Researcher: Which surface does this nanobody cover? Its target is an RNA polymerase sigma-70 factor (ECF subfamily) from Coprobacter.

Target sequence: MQADELLIEISENNSQKAFKLLFESYYPSLCIFGRRYIESEEVVEDVVQDVFTSLWENRHRINIETSAKNYLITMTRNFCLNYLQRNRIEQNYIQGKMTNPFEIGSNDLEEVVLFSELKSLMIETLKTLPFEYQQVFIMSRFENKNYREIAETLGISVKSVERYKMRTEMKLRENLQDYISIMIIVMIIQILAEMNH

Starting nanobody: DVQLVESGGGLVQPGGSLRLSCAASGFTLNDYNSGWFRQAPGKEREFIGAIMRNDEFTFYAVSVKGRFTISRDNSKNTLYLQMNSLRPEDTAVYYCAARLIDPELNRHVKSYWGQGTLVTVSS

Predicted starting complex, target first:
């Protein structure tokens, strides 16, 4: 079920099943995204958990004019910024200037039904990489940013963005190759292709 | 005067079960979104699951889905975590929390935390 369909089911039908699927699908990625604003992983997890509880409580007021993914990203950014303002932490902490990361209300990113263990391994692998590698991957695959936008946000060259993305994808392939099953290898290729929309 | 107190931690064998309690005082637990977190030695704190305020709807992190169950007893103002099929990697200090967010402003209004209870899973 696509993320937009899950959000509609939550909003119109009070679907707890759709909420759980949306949470499981997006929570790790939103936590990585939130690290752009907040250095503490613990605080980011708290903030993203609050995003989902607020989503549920406000589900009848959701306007589905944008993609569900962009809706979640916008909520997460706003919650992170509100946390920073409440705790009087400057928004330009370790990330330099926080430009608007949401220039695309894109419907072309399709939610892939991921095997739980494969997605967990992918997230764990991303967490072992340098912060900039994680952000390049999320900006490219989750936020659908082009290399120029990523380069501007991170204050690095376009060539460095391309290199970081390639190295991240190589590390993902390397760690996922530990699976013996041919089906897992096929699913990895499919997941990467769909995340690259 | 506002307090969350966890209890029920201890030593348990792999495959075993344990039930944690989180007694709230000074406020009505049902008015808050509440849940459980854990912190393993040398790791950052991890979300486990939550129960929505004024509701019985629960949701869980993938790492504990199907093994852990959250419930709330409003008559005792107490949150529970039932942990089944415990593994050594579940060894951690477990914290309960109660949070209230202003839905119109997307901001924290209140957030309360317990001091934690230790769960050790080993043979």
């Amino acid at each position: 079920m696509q993320a937009d369909e899950l959000l509609i089911e939550i909003s119109e039908n009070n679907s707890q099943k759709a909420f759980k699927l949306l949470f499981e699908s997006y929570y790790p990625s939103l936590c990585i995204f939130g690290r752009r604003y907040i250095e503490s992983e613990e605080v980011v997890e708290d903030v993203v958990q609050d995003v989902f509880t607020s989503l549920w409580e406000n589900r009848h007021r959701i306007n589905i004019e944008t993609s569900a993914k962009n809706y979640l990203i916008t909520m997460t950014r706003n919650f992170c910024l509100n946390y920073l303002q409440r705790n009087r932490i400057e928004q330009n902490y370790i990330q330099g200037k926080m430009t608007n990361p949401f220039e695309i209300g894109s419907n072309d990113l399709e939610e892939v039904v991921l095997f739980s263990e494969l997605k967990s391994l992918m997230i764990e692998t991303l967490k072992t990489l340098p912060f900039e590698y994680q952000q390049v991957f999320i900006m490219s695959r989750f936020e659908n940013k082009n290399y120029r936008e990523i380069a501007e946000t991170l204050g690095i060259s376009v060539k460095s963005v391309e290199r970081y993305k390639m190295r991240t994808e190589m590390k993902l392939r390397e760690n996922l190759q530990d699976y013996i099953s041919i089906m897992i290898i096929v699913m990895i290729i499919q997941i990467l292709a769909e995340m690259n929309h | 005067d506002v307090q969350l107190v966890e209890s029920g931690g201890g030593l348990v064998q792999p495959g075993g079960s344990l039930r944690l309690s989180c007694a709230a005082s000074g406020f009505t637990l049902n008015d808050y979104n509440s849940g459980w977190f854990r912190q393993a030695p040398g790791k950052e704190r991890e979300f486990i699951g939550a129960i929505m305020r004024n509701d019985e709807f629960t949701f869980y992190a993938v790492s504990v889905k199907g093994r852990f169950t959250i419930s709330r007893d409003n008559s005792k103002n107490t949150l529970y975590l039932q942990m089944n099929s415990l593994r050594p990697e579940d060894t951690a200090v477990y914290y309960c929390a109660a949070r209230l967010i202003d839905p119109e402003l997307n901001r924290h209004v209140k957030s309360y935390w317990g001091q934690g209870t230790l769960v050790t899973v080993s043979s």

Modeller: A mostly helical face, with an aromatic patch (Phe19, Phe23, Tyr27, Trp56) beside an acidic stretch (Glu42, Asp46, Asp50, Glu57). Numbering runs sequentially along each chain, without an antibody scheme. All structures and binding changes here are computed, not measured in a lab.

Researcher: Does the nanobody's I101Y mutant lose affinity for the target?

Modeller: No, it gains a great deal of predicted affinity and becomes the incumbent, the design to build on. In CDR3, Ile101 lies against the target's Asp50 and Phe79, whereas tyrosine covers Thr53, Ser54 and Glu57. A broad ring with a polar edge probably suits this polar surface. The binder's Asn106 also gains a hydrogen bond to target Asn58, while its Asn33 loses one to Glu57.

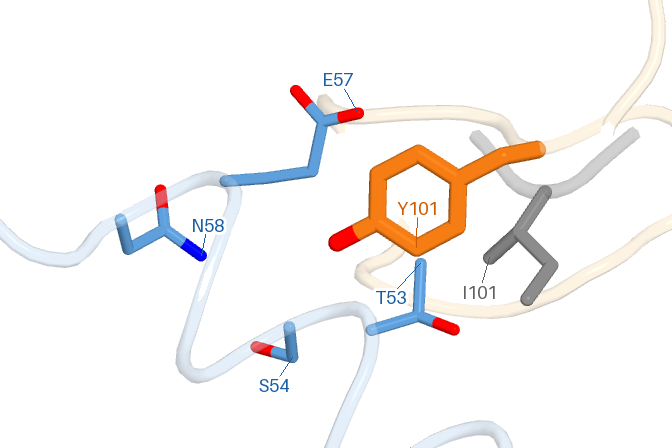
I101Y near target Thr53, Ser54, Glu57 and Asn58 (blue), with the old side chain (gray) overlaid on the pose of the new (orange). Here and below, any dashes link polar atoms that lie close in one sampled model; the text follows the consensus of the predictions, so the two can differ.

Researcher: Should I prioritize T58W when choosing which binders to make?

Modeller: No, deprioritize it; predicted binding falls sharply. Thr58 in CDR2 only grazes target Lys20, yet the mutant has no reliable placement. So slight a contact doesn't explain the drop.

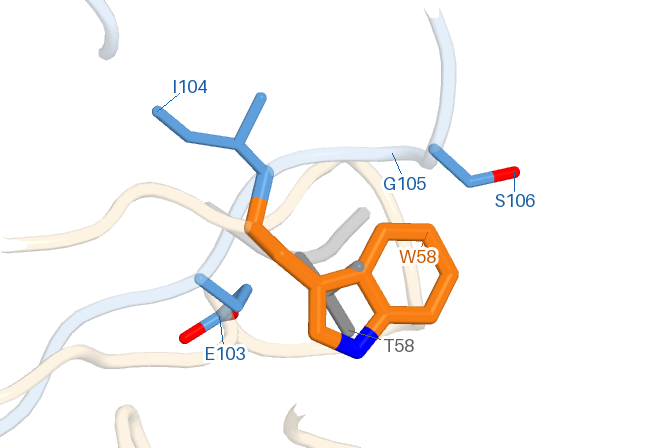
T58W, shown with target Glu103, Ile104, Gly105 and Ser106.

Researcher: With D55E and F57L, is binding tightened or loosened?

Modeller: Tightened, by the look of the prediction, so both CDR2 replacements join the incumbent. Asp55 hardly reaches target Gln16, but the longer glutamate hydrogen-bonds to Gln16 and Trp56 and rests against the latter. Leu57 keeps phenylalanine's contacts with target Gln16, Phe19, Lys20 and Trp56. The new bonds may help, but the two replacements' effects can't be separated.

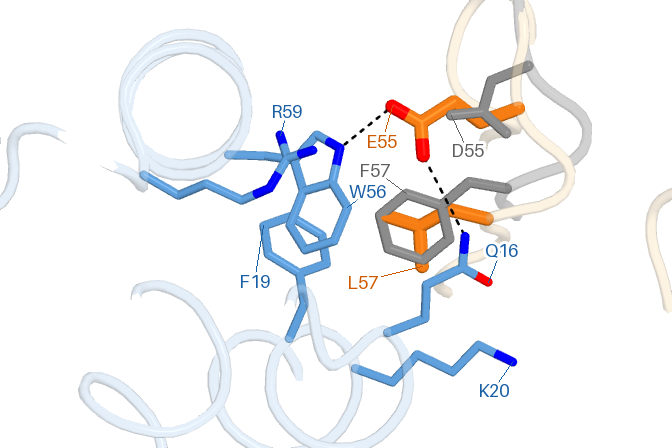
D55E and F57L among target Gln16, Phe19, Lys20, Trp56 and Arg59.

Researcher: Say we engineer T58D and H108K into the binder. Gain, loss, or no real change?

Modeller: A large predicted loss. Asp58 forms a salt bridge with target Lys20. In CDR3, His108 hydrogen-bonds to target Asp50 and touches Thr53, and lysine trades these contacts for a salt bridge to Asp50. The binder's Tyr101 shifts off target Glu57, and its Asn106 loses the bond to Asn58. New charge pairs apparently don't make up for a disturbed fit, though either replacement could be responsible.

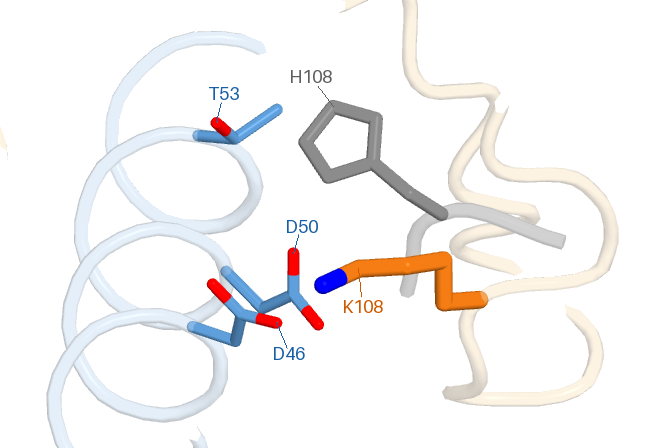
H108K beside target Asp46, Asp50 and Thr53.

Researcher: Which better describes the Y101W mutant: a stronger binder than the incumbent, or a weaker one?

Modeller: A stronger binder, as modelled, and the new incumbent. Tryptophan keeps tyrosine's contacts with target Thr53, Ser54 and Glu57 and adds Asp50. Its larger ring system plausibly helps by covering more of the helix, even though the binder's Arg99 loses its salt bridge to target Asp46.

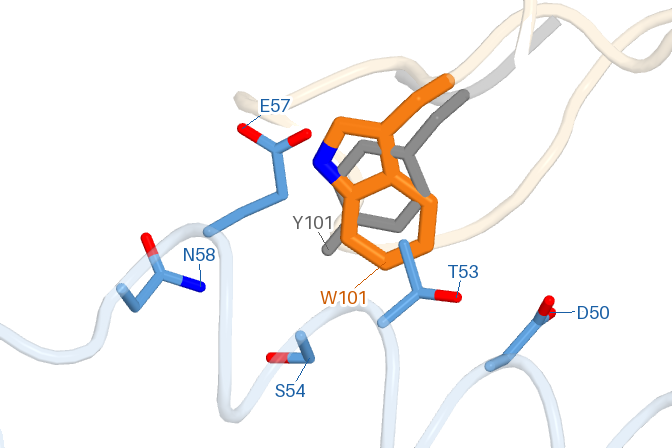
Y101W with target Asp50, Thr53, Ser54, Glu57 and Asn58.

Researcher: Does the E55Y mutant lose affinity?

Modeller: Yes, predicted affinity is lost, so Glu55 stays. Tyrosine still leans on target Trp56 and finds a hydrogen bond to Arg59, but gives up glutamate's bonds to Gln16 and Trp56. Those seem to be worth more.

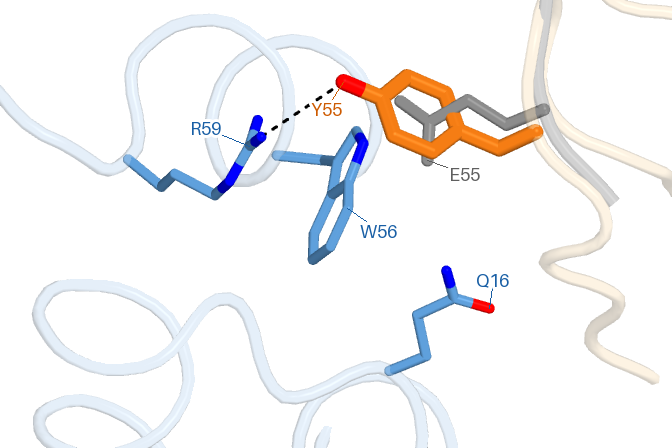
E55Y near target Gln16, Trp56 and Arg59.

Researcher: Should I prioritize F59L?

Modeller: No particular reason to; computed binding is essentially unchanged, and the incumbent stands. At this CDR2 position, both side chains nestle against target Phe19 and Phe23, and leucine also touches Lys20. The patch seems content with a sizeable hydrophobic partner, aromatic or not.

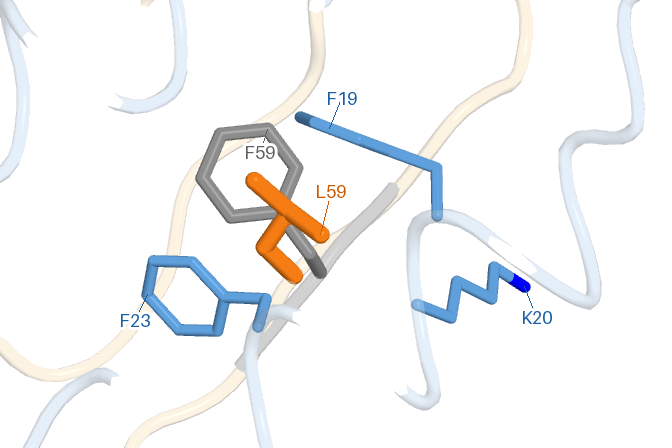
F59L beside target Phe19, Lys20 and Phe23.

Researcher: Does S111D tighten or loosen binding?

Modeller: Seemingly neither, in the prediction, so Ser111 remains. Neither side chain makes a lasting target contact from this CDR3 position, which is probably why the added charge matters little.

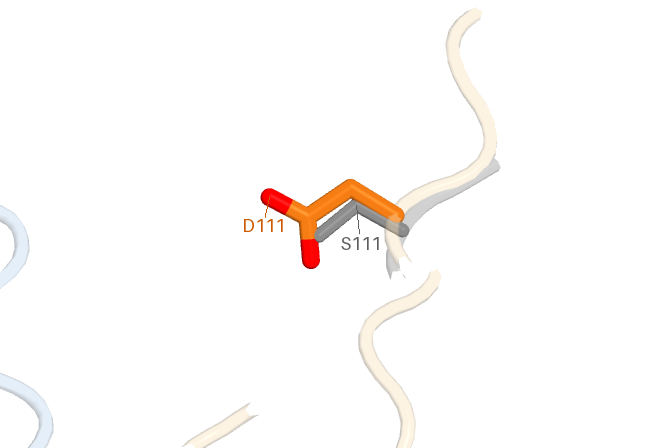
S111D, with no target residue close enough to draw.

Researcher: Suppose we introduce E55R. Gain, loss, or no real change?

Modeller: A heavy predicted loss. The mutant yields no trustworthy complex, so its contacts are unknown. Arginine reverses the charge of a side chain that hydrogen-bonds to target Gln16 and Trp56, and the target's nearby Arg59 may repel it.

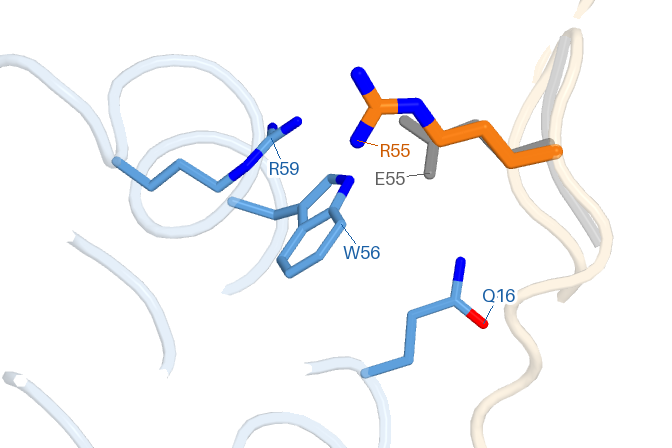
E55R overlaid on the incumbent's pose, with target Gln16, Trp56 and Arg59.

Researcher: Is a mutant carrying R53Q and F59Y stronger or weaker than the incumbent?

Modeller: Far weaker, by prediction, with no dependable binding position. Arg53 in CDR2 forms a salt bridge with target Glu57, which neutral glutamine cannot do. Tyrosine adds a hydroxyl where Phe59 meets the target's nonpolar Phe19 and Phe23. Either change, or both, could be costly.

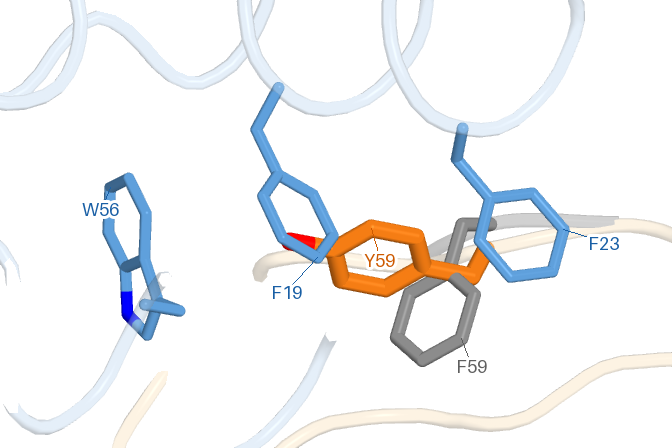
F59Y overlaid on the incumbent's pose, with target Phe19, Phe23 and Trp56.

Researcher: Does R99T cost the binder affinity?

Modeller: Yes, much of the predicted affinity is lost, and the mutant's placement is uncertain. Arg99 in CDR3 hydrogen-bonds to target Gln49, close to Asp46 and Asp50. Threonine presumably lacks the reach and positive charge that suit this acidic spot.

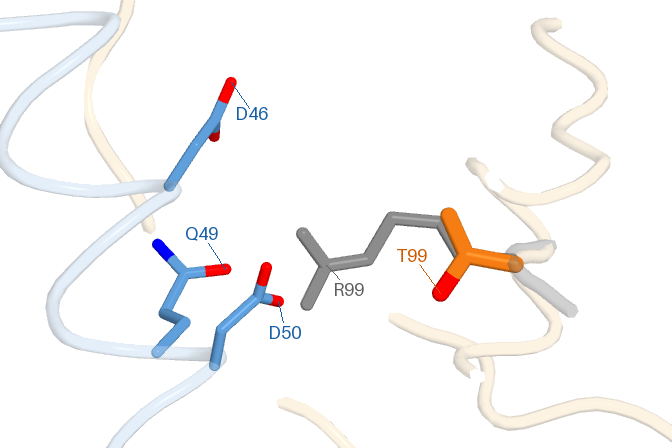
R99T overlaid on the incumbent's pose, with target Asp46, Gln49 and Asp50.

Researcher: Does M52F deserve priority?

Modeller: Not particularly; expected binding is about the same, so Met52 stays. From CDR2, both residues contact target Phe19, Thr53 and Trp56, suggesting that either hydrophobic shape fits. The binder's Glu55 loses its bond to target Gln16, while its Arg99 regains the salt bridge to Asp46.

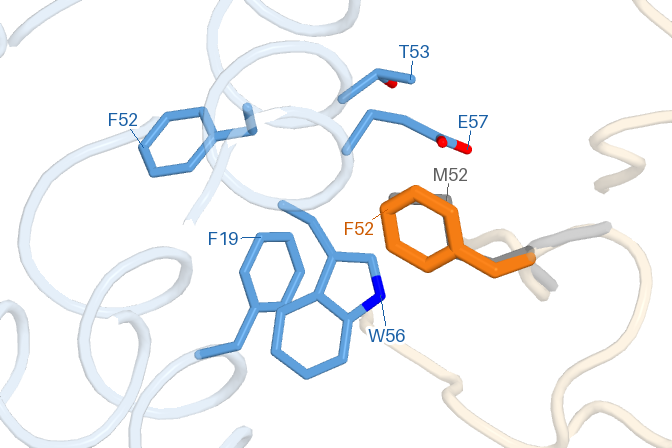
M52F among the target's Phe19, Phe52, Thr53, Trp56 and Glu57.

Researcher: With R99S, is binding tightened or loosened?

Modeller: Greatly loosened, going by the prediction, and no convincing complex emerges. Like threonine, serine is short and neutral. Its hydroxyl can form hydrogen bonds, but probably cannot reach target Gln49 as arginine does.

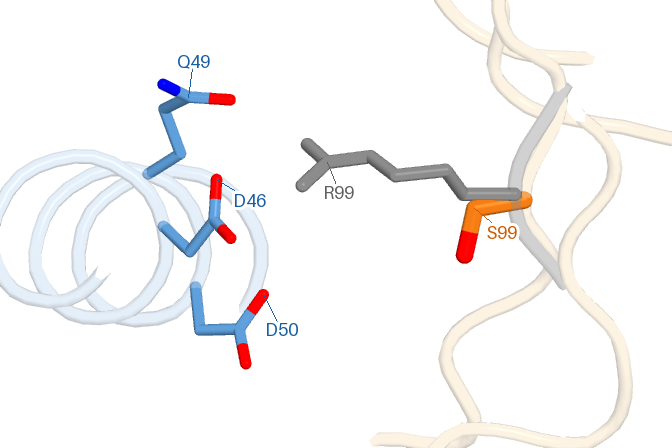
R99S overlaid on the incumbent's pose, with target Asp46, Gln49 and Asp50.

Researcher: Say we build in R107G. Gain, loss, or no real change?

Modeller: A large computed loss, with the binder's position left unresolved. Arg107 in CDR3 lies against target Arg86 despite their like charges. Glycine would remove any repulsion, but it would also remove that packing and might make the loop too flexible.

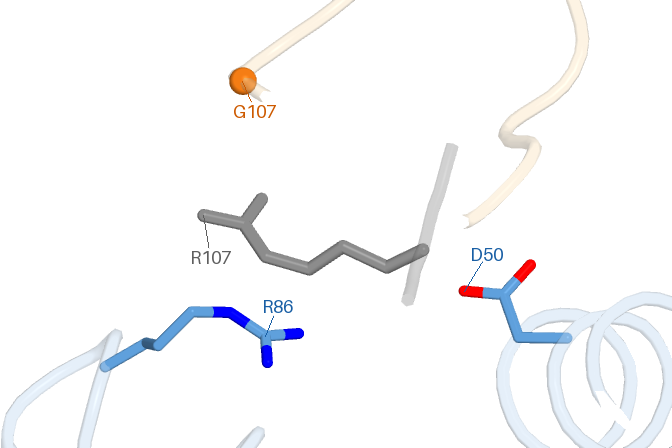
R107G overlaid on the incumbent's pose, with target Asp50 and Arg86.

Researcher: Do R53N and R99L together make a stronger binder than the incumbent, or a weaker one?

Modeller: A much weaker one is predicted, with no settled arrangement on the target. Asparagine cannot keep Arg53's salt bridge to target Glu57, and leucine's side chain cannot hydrogen-bond to target Gln49. Other replacements of Arg99 are very damaging alone, so this says little about Arg53.

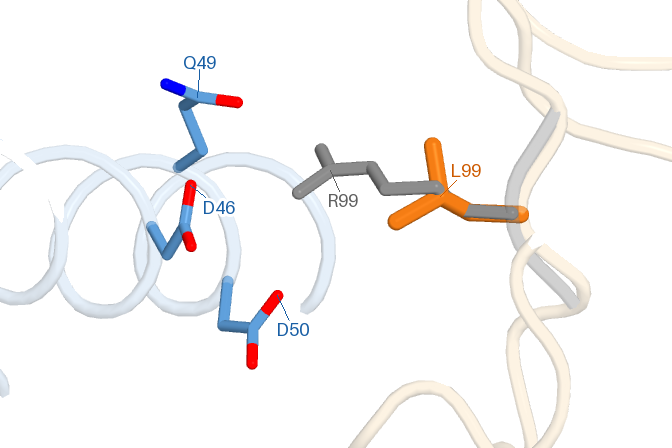
R99L overlaid on the incumbent's pose, with target Asp46, Gln49 and Asp50.

Researcher: Does the F59S mutant lose affinity?

Modeller: Yes, predicted affinity drops steeply. Where Phe59 sits against target Phe19 and Phe23, serine holds no consistent contact, and the binder shifts on the target. Since leucine is tolerated, the likely cause is lost hydrophobic bulk.

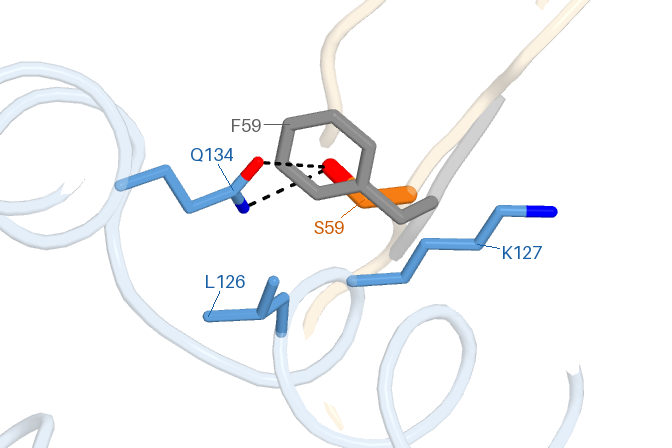
F59S with the old binder overlaid on the new pose, showing target Leu126, Lys127 and Gln134.

Researcher: Which design is best overall?

Modeller: The incumbent carrying D55E, F57L and I101W relative to the start. Its predicted binding is far better than the starting nanobody's, and its interface is modelled with confidence.

Final sequence: DVQLVESGGGLVQPGGSLRLSCAASGFTLNDYNSGWFRQAPGKEREFIGAIMRNEELTFYAVSVKGRFTISRDNSKNTLYLQMNSLRPEDTAVYYCAARLWDPELNRHVKSYWGQGTLVTVSS

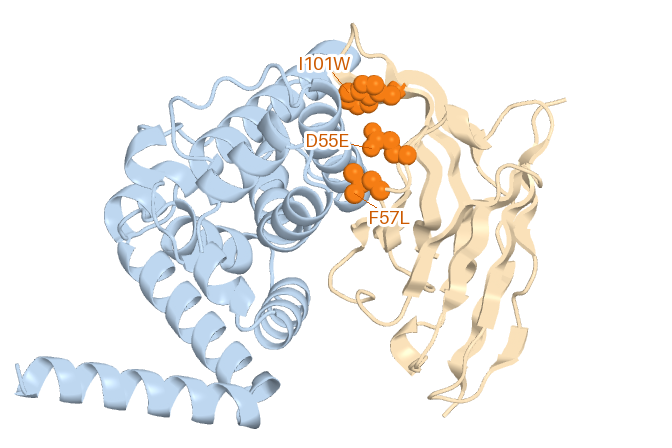
The whole final complex, with the target pale blue, the binder pale orange, and the side chains from D55E, F57L and I101W as orange spheres.

Researcher: So what does this target want from a binder?

Modeller: In CDR3, the predictions favor a broad aromatic at 101, with tryptophan ahead of tyrosine and both well ahead of isoleucine, lying along the target helix from Asp50 to Glu57. They also favor keeping Arg99 by the acidic stretch and Arg107 against target Arg86.

In CDR2, they favor hydrophobic side chains facing the aromatic patch: methionine or phenylalanine at 52, and phenylalanine or leucine at 59. Glutamate is preferred at 55, where it reaches target Gln16 and Trp56. Leu57, Arg53 and CDR3's His108 are reasonable to keep, though no mutant isolates them. The framework's Glu44, Arg45, Phe47 and Lys65 also contact the target, but their importance is untested.

The predictions argue against short neutral residues at binder position 99, glycine at 107, serine at 59, tryptophan at 58, and tyrosine or especially arginine at 55. An added salt bridge does not by itself signal better predicted binding.